The starting design is a nanobody that sits against a mostly helical patch of an antibiotic biosynthesis monooxygenase from the PVC group of bacteria. All structures and binding effects here are a computer model's plausible guesses, not measurements.

Target: MICVIATIEVAAGRRDELLALFRNLVPKVRAEDGCIEYAPLIDAPGGLAAQAPPNENSLVILEKWESLDALKAHLKTIHMAEYFEQAEQLRLSMELRILRPALE

Starting design: QVQLQESGGGLVQPGGSLRLSCAASGSGFRPFIMGWYRQTPGNQRELVATINIDGSTKYADSLKGRFTISRENAENTVYLQMNSLKPEDTAIYYCKYLVLSNDLEYQHYWGQGTQVTVSS

A model of the two together, with the target as the first chain:
């Protein structure tokens, strides 16, 4: 099982446009073989001192895949290519973390 | 590195036909989406047609079946067959590729453009 955290820097004021693309994309990704979880996330008002300052131009995708091969197959799908084409002007940058459970 | 080169533009009479082609050079890439866009002076580039790696296509509504996009995967080449050309089709035509690299990174590439002029 592989966990992925994708943090997207979004063009200022355009996060709702990017979320609209994810509304169409998410069901397709969740139907992929080996997809355990795929969830776009934004900051919630936590009220805790340790919480980093909210960023209105940030979007986090929380993902879980059965394997690294499943993650790689995901990136090769037509719906991901269509998403990258549609999101070109909305995404300024992305940082990807690929993680595995540390405690068994 | 991917480099795109358009060809097949030129001057044609109304009602005529042209076939544009765009070839990609380079290695270590896989064209996923190939497409054509056009631009008139003072306007934004507009979609003409796209074709996905599975052969599925999308066309701008205004073209109403006058243009046909196709691709040749062995040559990493996209074509635009333009029939029943009208003066309003006069524009610079650009090809655009969405490429998946061997390292699984999506990258966008644009051609330099080819002029199409429809005039009597």
């Amino acid at each position: 099982m592989i966990c992925v955290i994708a943090t997207i820097e979004v063009a200022a004021g355009r996060r709702d446009e990017l979320l609209a693309l994810f509304r169409n994309l998410v069901p397709k990704v969740r139907a992929e073989d080996g997809c355990i979880e795929y969830a776009p996330l934004i900051d919630a008002p936590g009220g805790l001192a340790a919480q980093a300052p909210p960023n209105e131009n940030s979007l986090v995708i929380l993902e879980k895949w059965e394997s690294l091969d499943a993650l790689k197959a995901h990136l090769k799908t037509i719906h991901m290519a269509e998403y990258f084409e549609q999101a070109e002007q909305l995404r300024l940058s992305m940082e990807l973390r690929i993680l595995r459970p540390a405690l068994e | 590195q991917v480099q795109l080169q358009e060809s097949g533009g030129g001057l044609v009479q109304p009602g005529g036909s042209l076939r544009l082609s765009c070839a990609a050079s380079g290695s270590g890439f896989r064209p996923f989406i190939m497409g054509w866009y056009r631009q008139t002076p003072g306007n934004q580039r507009e979609l003409v047609a796209t074709i996905n790696i599975d052969g599925s296509t999308k066309y701008a509504d205004s073209l109403k079946g006058r243009f046909t996009i196709s691709r040749e995967n062995a040559e990493n080449t996209v074509y635009l067959q333009m029939n029943s050309l009208k003066p309003e089709d006069t524009a610079i035509y650009y090809c655009k590729y969405l490429v998946l690299s061997n390292d699984l990174e999506y990258q966008h590439y644009w051609g330099q453009g080819t002029q199409v002029t429809v005039s009597s």

Numbering runs sequentially along each chain, not by an antibody scheme. The binder's CDR1 and CDR2 loops gather around the target's Ile78, Ala81 and Glu82. CDR3 stretches from the target's Lys72, Leu75 and Lys76, across Phe84, to the acidic Glu85 and Glu88. Each design below modifies the best one so far, the current lead.

Does I33R/L98N/H108Y strengthen or weaken the complex?

Result: It greatly weakens the predicted complex. The binder's Ile33 and Leu98 normally cover the target's Ala81 and Glu85, while its His108 hydrogen-bonds to that glutamate. The variant has no reliable placement. Polar replacements for the hydrophobic pair may be responsible, but the substitutions cannot be separated.

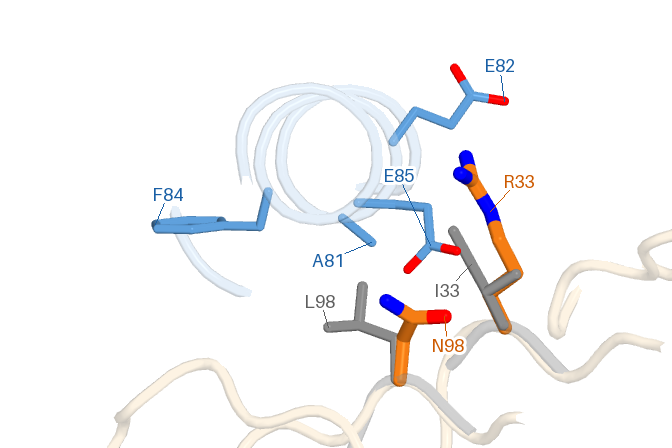
I33R/L98N overlaid on the earlier pose, with old side chains gray, new ones orange, and the target's Ala81, Glu82, Phe84 and Glu85 blue. Each close-up shows one of several predicted models, with close polar atoms joined by dashes; only those that persist from model to model count as bonds in the text.

What is the expected effect of R30Y/L100I/Y106S?

Result: Binding is expected to fall sharply. In the binder, Arg30 has no steady partner and Leu100 touches target Lys76. Binder Tyr106 lies against the target's Leu75, Ala81 and Phe84 and hydrogen-bonds to the Leu75 backbone. Serine is probably too short for that job, though no trustworthy pose emerges to show it.

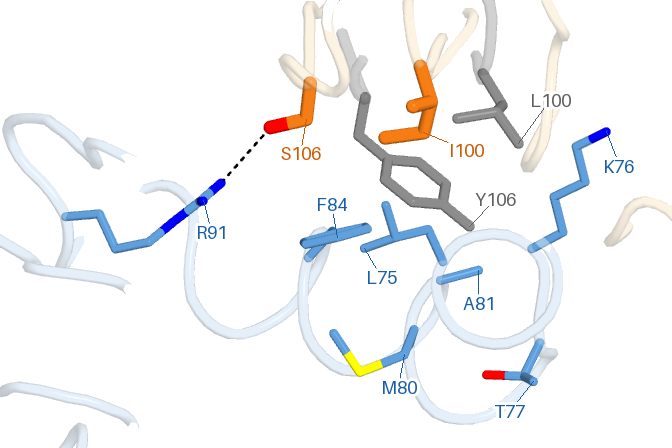
Y106S/L100I near the target's Leu75, Lys76, Ala81 and Phe84.

Does N52R/D54F/K96H hurt or help?

Result: It hurts predicted binding badly. The current lead has Asn52 hydrogen-bonded to target Glu82, Asp54 against target Ile78, and Lys96 salt-bridged to target Glu85 and Glu88. Histidine, shorter and mostly neutral, would struggle to keep those bridges, but the variant's position is too uncertain to assign blame.

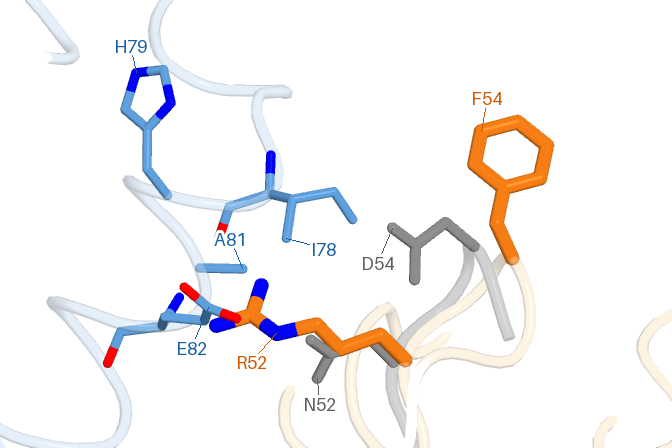
D54F/N52R overlaid on the earlier pose, beside the target's Ile78, His79, Ala81 and Glu82.

Does the L98F variant hold onto the target as well as before?

Result: No, it is predicted to hold on far less well. Binder Leu98 fits against the target's Ala81, Phe84 and Glu85, and phenylalanine gives up Ala81. Binder His108 gains a hydrogen bond to target Glu88, but binder Lys96 loses its bridge to target Glu85, and binder Tyr106 stops resting on target Leu75. The ring seems to unsettle its neighbours.

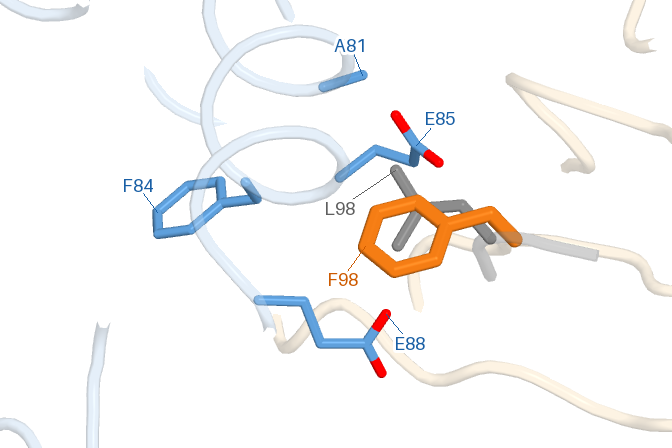
L98F among the target's Ala81, Phe84, Glu85 and Glu88.

Is the complex stronger or weaker with D54G/L104I/Y106V?

Result: Much weaker, according to the prediction. Binder Asp54 ordinarily touches target Ile78, while binder Leu104 spans the target's Lys72, Leu75 and Lys76. No dependable arrangement emerges. Reshaping that leucine while removing the ring and hydroxyl of binder Tyr106 may loosen CDR3.

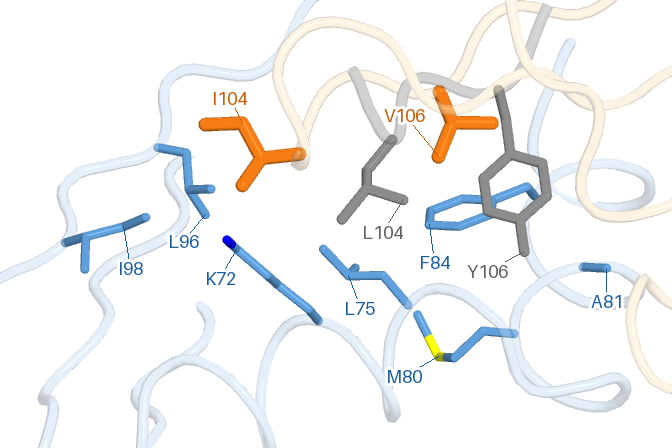
Y106V/L104I with the target's Lys72, Leu75, Ala81 and Phe84.

How is I33M/D54F/Y106M expected to affect binding?

Result: It is expected to diminish it greatly. The original side chains cover much of the patch, including the target's Ile78, Ala81 and Phe84, and their replacements cannot be placed with confidence. One possible cause is that methionine, although hydrophobic, cannot donate tyrosine's hydrogen bond.

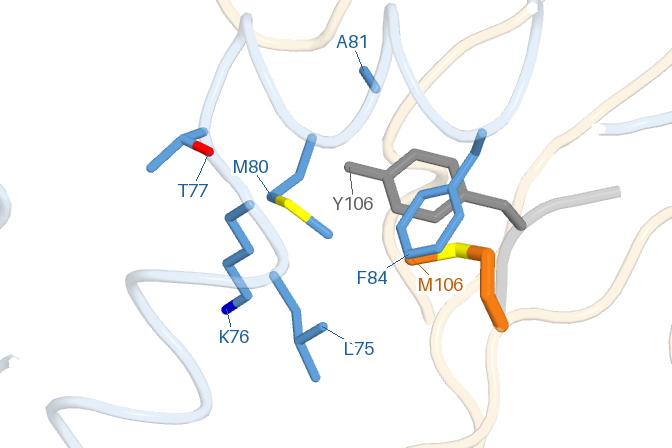
Y106M beside the target's Leu75, Met80, Ala81 and Phe84.

Is D54G/Y106G a help or a hindrance?

Result: A severe hindrance to predicted binding. Glycine removes the side chains that meet the target's Ile78, Leu75, Ala81 and Phe84, and the binding mode becomes unclear. Lost contact and a floppier backbone could both contribute.

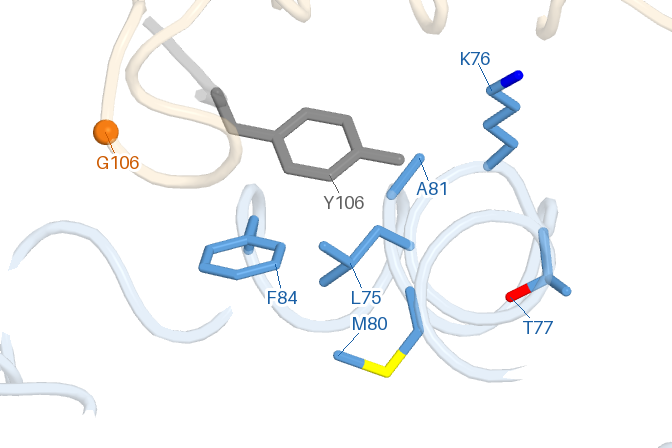
Y106G overlaid on the earlier pose, near the target's Leu75, Ala81 and Phe84.

Does the nanobody keep its grip with F32H/L98W/Y106L?

Result: No, its modelled grip is far weaker. Binder Phe32 starts out against the target's Lys76, Ile78 and Ala81, but the variant finds no convincing position. Tryptophan may crowd position 98, as phenylalanine seems to, and leucine at 106 lacks the hydroxyl.

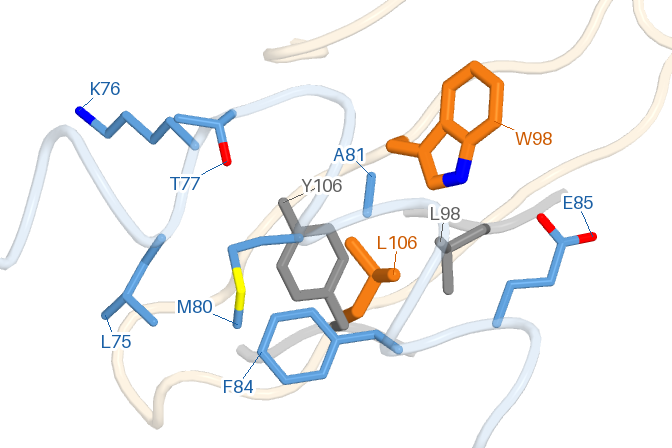
Y106L/L98W with the target's Leu75, Ala81, Phe84 and Glu85.

Does F32V strengthen or weaken the complex?

Result: It strengthens the predicted complex, and this design becomes the current lead. Valine keeps phenylalanine's contact with target Ala81 but no longer reaches target Lys76 or Ile78. The contacts alone do not explain the gain; perhaps the rigid ring is an awkward fit here.

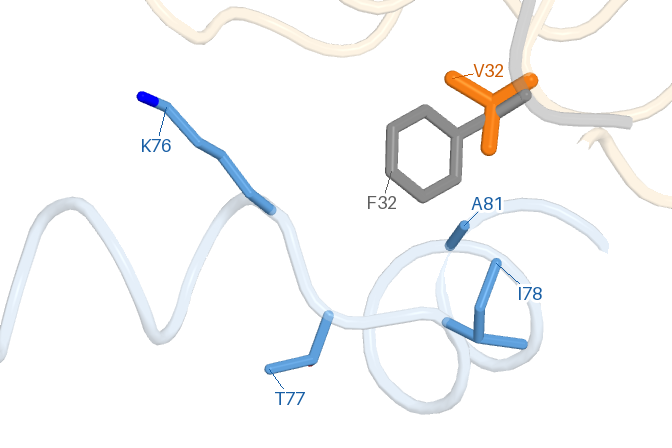
F32V facing the target's Lys76, Thr77, Ile78 and Ala81.

What should we expect from S101T/H108F?

Result: Binding is expected to improve, and both substitutions join F32V in the current lead. Binder position 101 has no steady contact before or after. Binder His108 by now rests only on target Glu88, whereas phenylalanine also covers target Glu85, plausibly along the glutamates' carbon stems. That makes H108F the likelier contributor, though it is not tested alone.

Elsewhere, the binder's Ile53 and Asp54 settle onto target Ile78. Its Ile33 loses touch with target Glu82, and target Glu85 loses a hydrogen bond from binder Tyr37 and contact with binder Lys96.

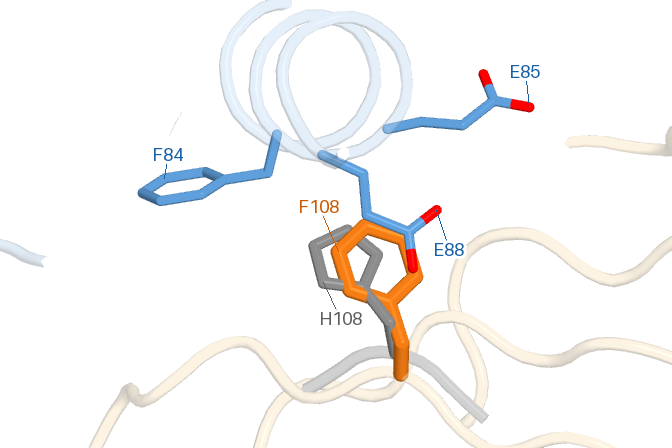
H108F beside the target's Phe84, Glu85 and Glu88.

Does L98R/F108K help or hurt?

Result: It hurts predicted binding greatly. The charges do pair up: binder Arg98 bridges to target Glu85 and Glu88, and binder Lys108 to target Glu88. But position 98 loses target Phe84, and the binder's Ile33 and position 108 both come off target Glu85. Salt bridges, which must compete with water, apparently cannot repay the lost hydrophobic contact.

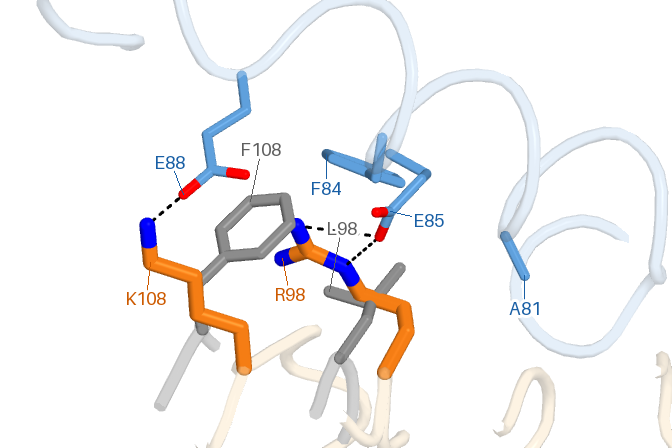
L98R/F108K with the target's Ala81, Phe84, Glu85 and Glu88.

Does V32M/D54G/T57A hold on as well as the current lead?

Result: Yes, and it is predicted to hold on better, so all three substitutions carry forward. Binder Met32 touches target Ala81 just as valine does, Gly54 of the binder only grazes target Ile78, and position 57 still has no steady partner. Meanwhile, binder Asn52 picks up target Ile78 and binder Ile33 regains target Glu82. The loops may be settling more comfortably, but no single substitution can claim the credit.

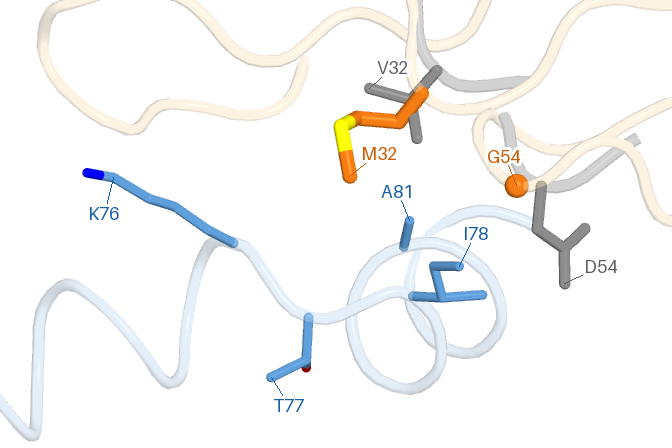
V32M/D54G near the target's Lys76, Thr77, Ile78 and Ala81.

Does I53M/K96L/Y106S tighten or loosen the complex?

Result: It loosens the modelled complex drastically. In the current lead, Ile53 meets target Ile78, Lys96 pairs with target Glu88, and Tyr106 bonds to the backbone of target Leu75. The variant cannot be positioned reliably, plausibly because both the charge and the aromatic ring are gone.

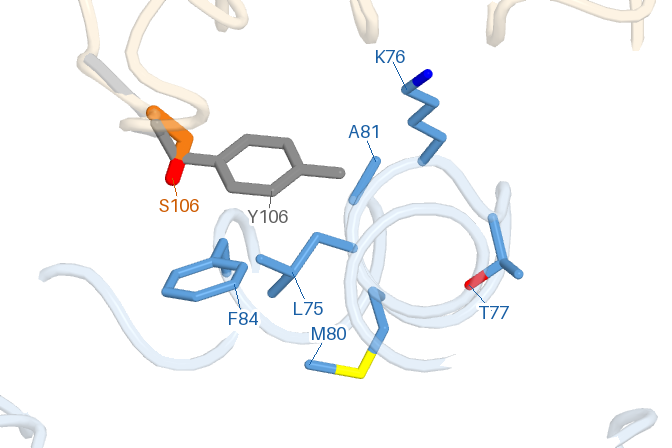
Y106S overlaid on the earlier pose, beside the target's Leu75, Ala81 and Phe84.

What is the expected effect of L104I?

Result: It is expected to diminish binding. Binder Leu104 lies along the target's Lys72, Leu75 and Lys76, whereas isoleucine merely brushes Leu75. Binder Asp103 gains a salt bridge to target Lys76, but binder Arg30 brings a like charge near that lysine. Since leucine and isoleucine are the same size, where the side chain branches seems to matter.

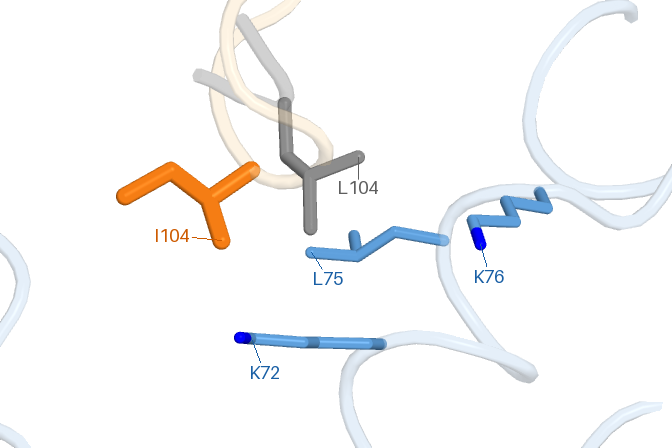
L104I with the target's Lys72, Leu75 and Lys76.

Is binding helped or hurt by F108D?

Result: It is hurt badly in the prediction. A ring lying across the target's Glu85 and Glu88 gives way to a negative charge close to Glu88. Repulsion on top of lost contact is the likely explanation.

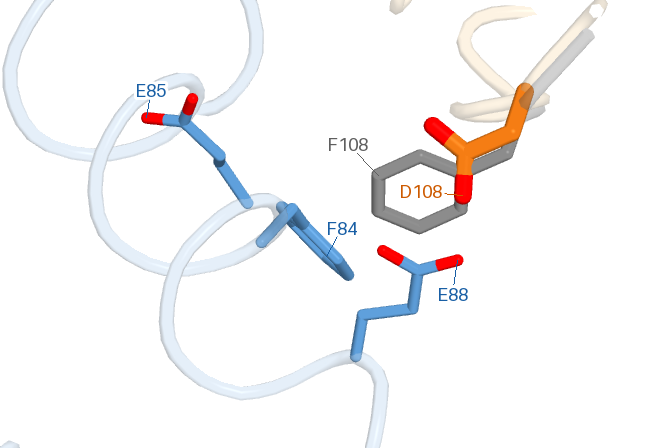
F108D near the target's Phe84, Glu85 and Glu88.

Does the K96L/F108I variant hold on as firmly as before?

Result: No, its predicted hold is much weaker. Leucine at binder position 96 forfeits the salt bridge to target Glu88 and finds no steady partner. Isoleucine at 108 keeps target Glu88 but misses Glu85. Either loss could matter.

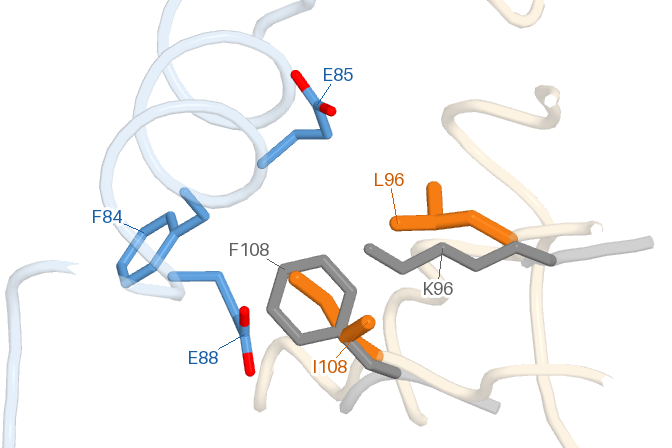
F108I/K96L beside the target's Phe84, Glu85 and Glu88.

Does N102D strengthen or weaken the complex?

Result: Neither; predicted binding is about the same, and the substitution is not kept. Neither asparagine nor aspartate at binder position 102 makes lasting contact with the target, which probably explains why the added charge matters so little.

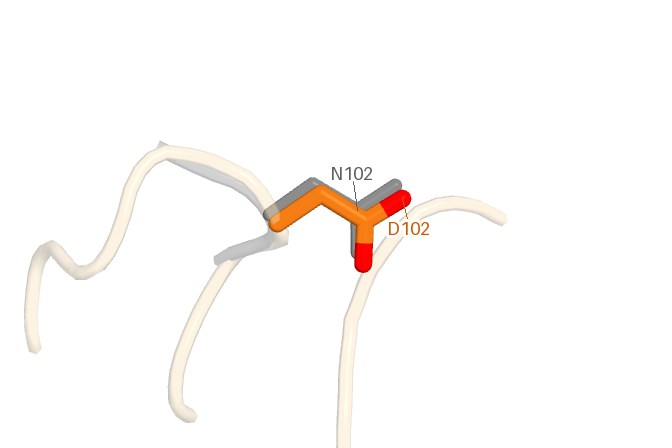
N102D, with no target residue close enough to be drawn.

What is L104V/Y106M expected to do to binding?

Result: It is expected to reduce it sharply. Binder Val104 loses the target's Lys72 and Lys76 and scarcely reaches Leu75. Binder Met106 still meets target Ala81 and Phe84, but the hydrogen bond to the Leu75 backbone is gone. A new salt bridge from binder Asp103 to target Lys76 apparently cannot make up the difference.

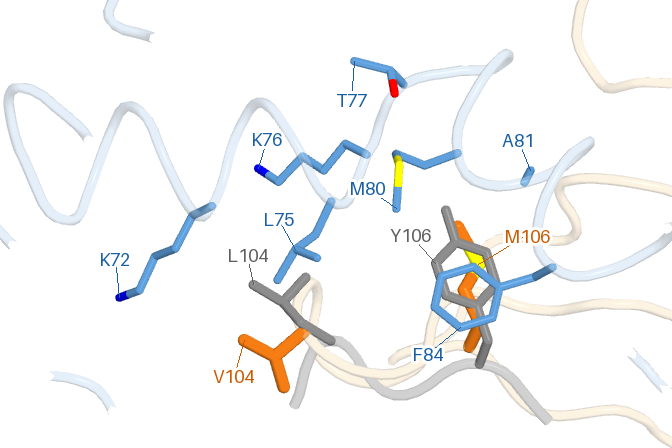
Y106M/L104V among the target's Lys72, Leu75, Lys76, Ala81 and Phe84.

The best design overall is the one produced by V32M/D54G/T57A. Relative to the start it carries F32M/D54G/T57A/S101T/H108F, and it is predicted to bind far better, with a confidently modelled interface.

Final design: QVQLQESGGGLVQPGGSLRLSCAASGSGFRPMIMGWYRQTPGNQRELVATINIGGSAKYADSLKGRFTISRENAENTVYLQMNSLKPEDTAIYYCKYLVLTNDLEYQFYWGQGTQVTVSS

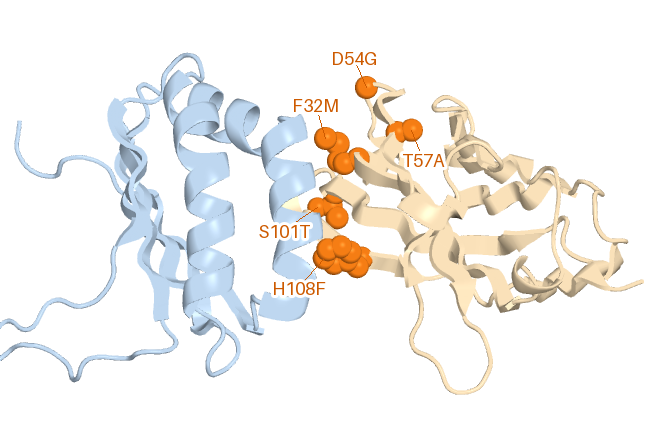
The whole final complex, with the target pale blue, the binder pale orange and side chains that differ from the start as orange spheres.

Against this target, the predictions favor a CDR3 with closely fitted hydrophobic side chains. That means leucine at 98 against the target's Ala81, Phe84 and Glu85, and leucine at 104 along its Lys72, Leu75 and Lys76. Tyrosine at 106 supplies both a ring and a hydrogen bond to the target's backbone; every design replacing it fares far worse, although none changes it alone. Near target Glu88, the favored binder pair is a positive Lys96 and an aromatic Phe108.

In the other loops, the favored design keeps Ile33 over the target's Ala81, Glu82 and Glu85, Asn52 hydrogen-bonded to target Glu82, and Ile53 on target Ile78. Designs with valine or methionine at 32 do better than those with phenylalanine, and position 54 can manage without a side chain.

The predictions argue against a bulky ring at 98, isoleucine or valine at 104, and a negative charge at 108. They also discourage trading the hydrophobic pair at 98 and 108 for positive charges, however inviting the target's glutamates look.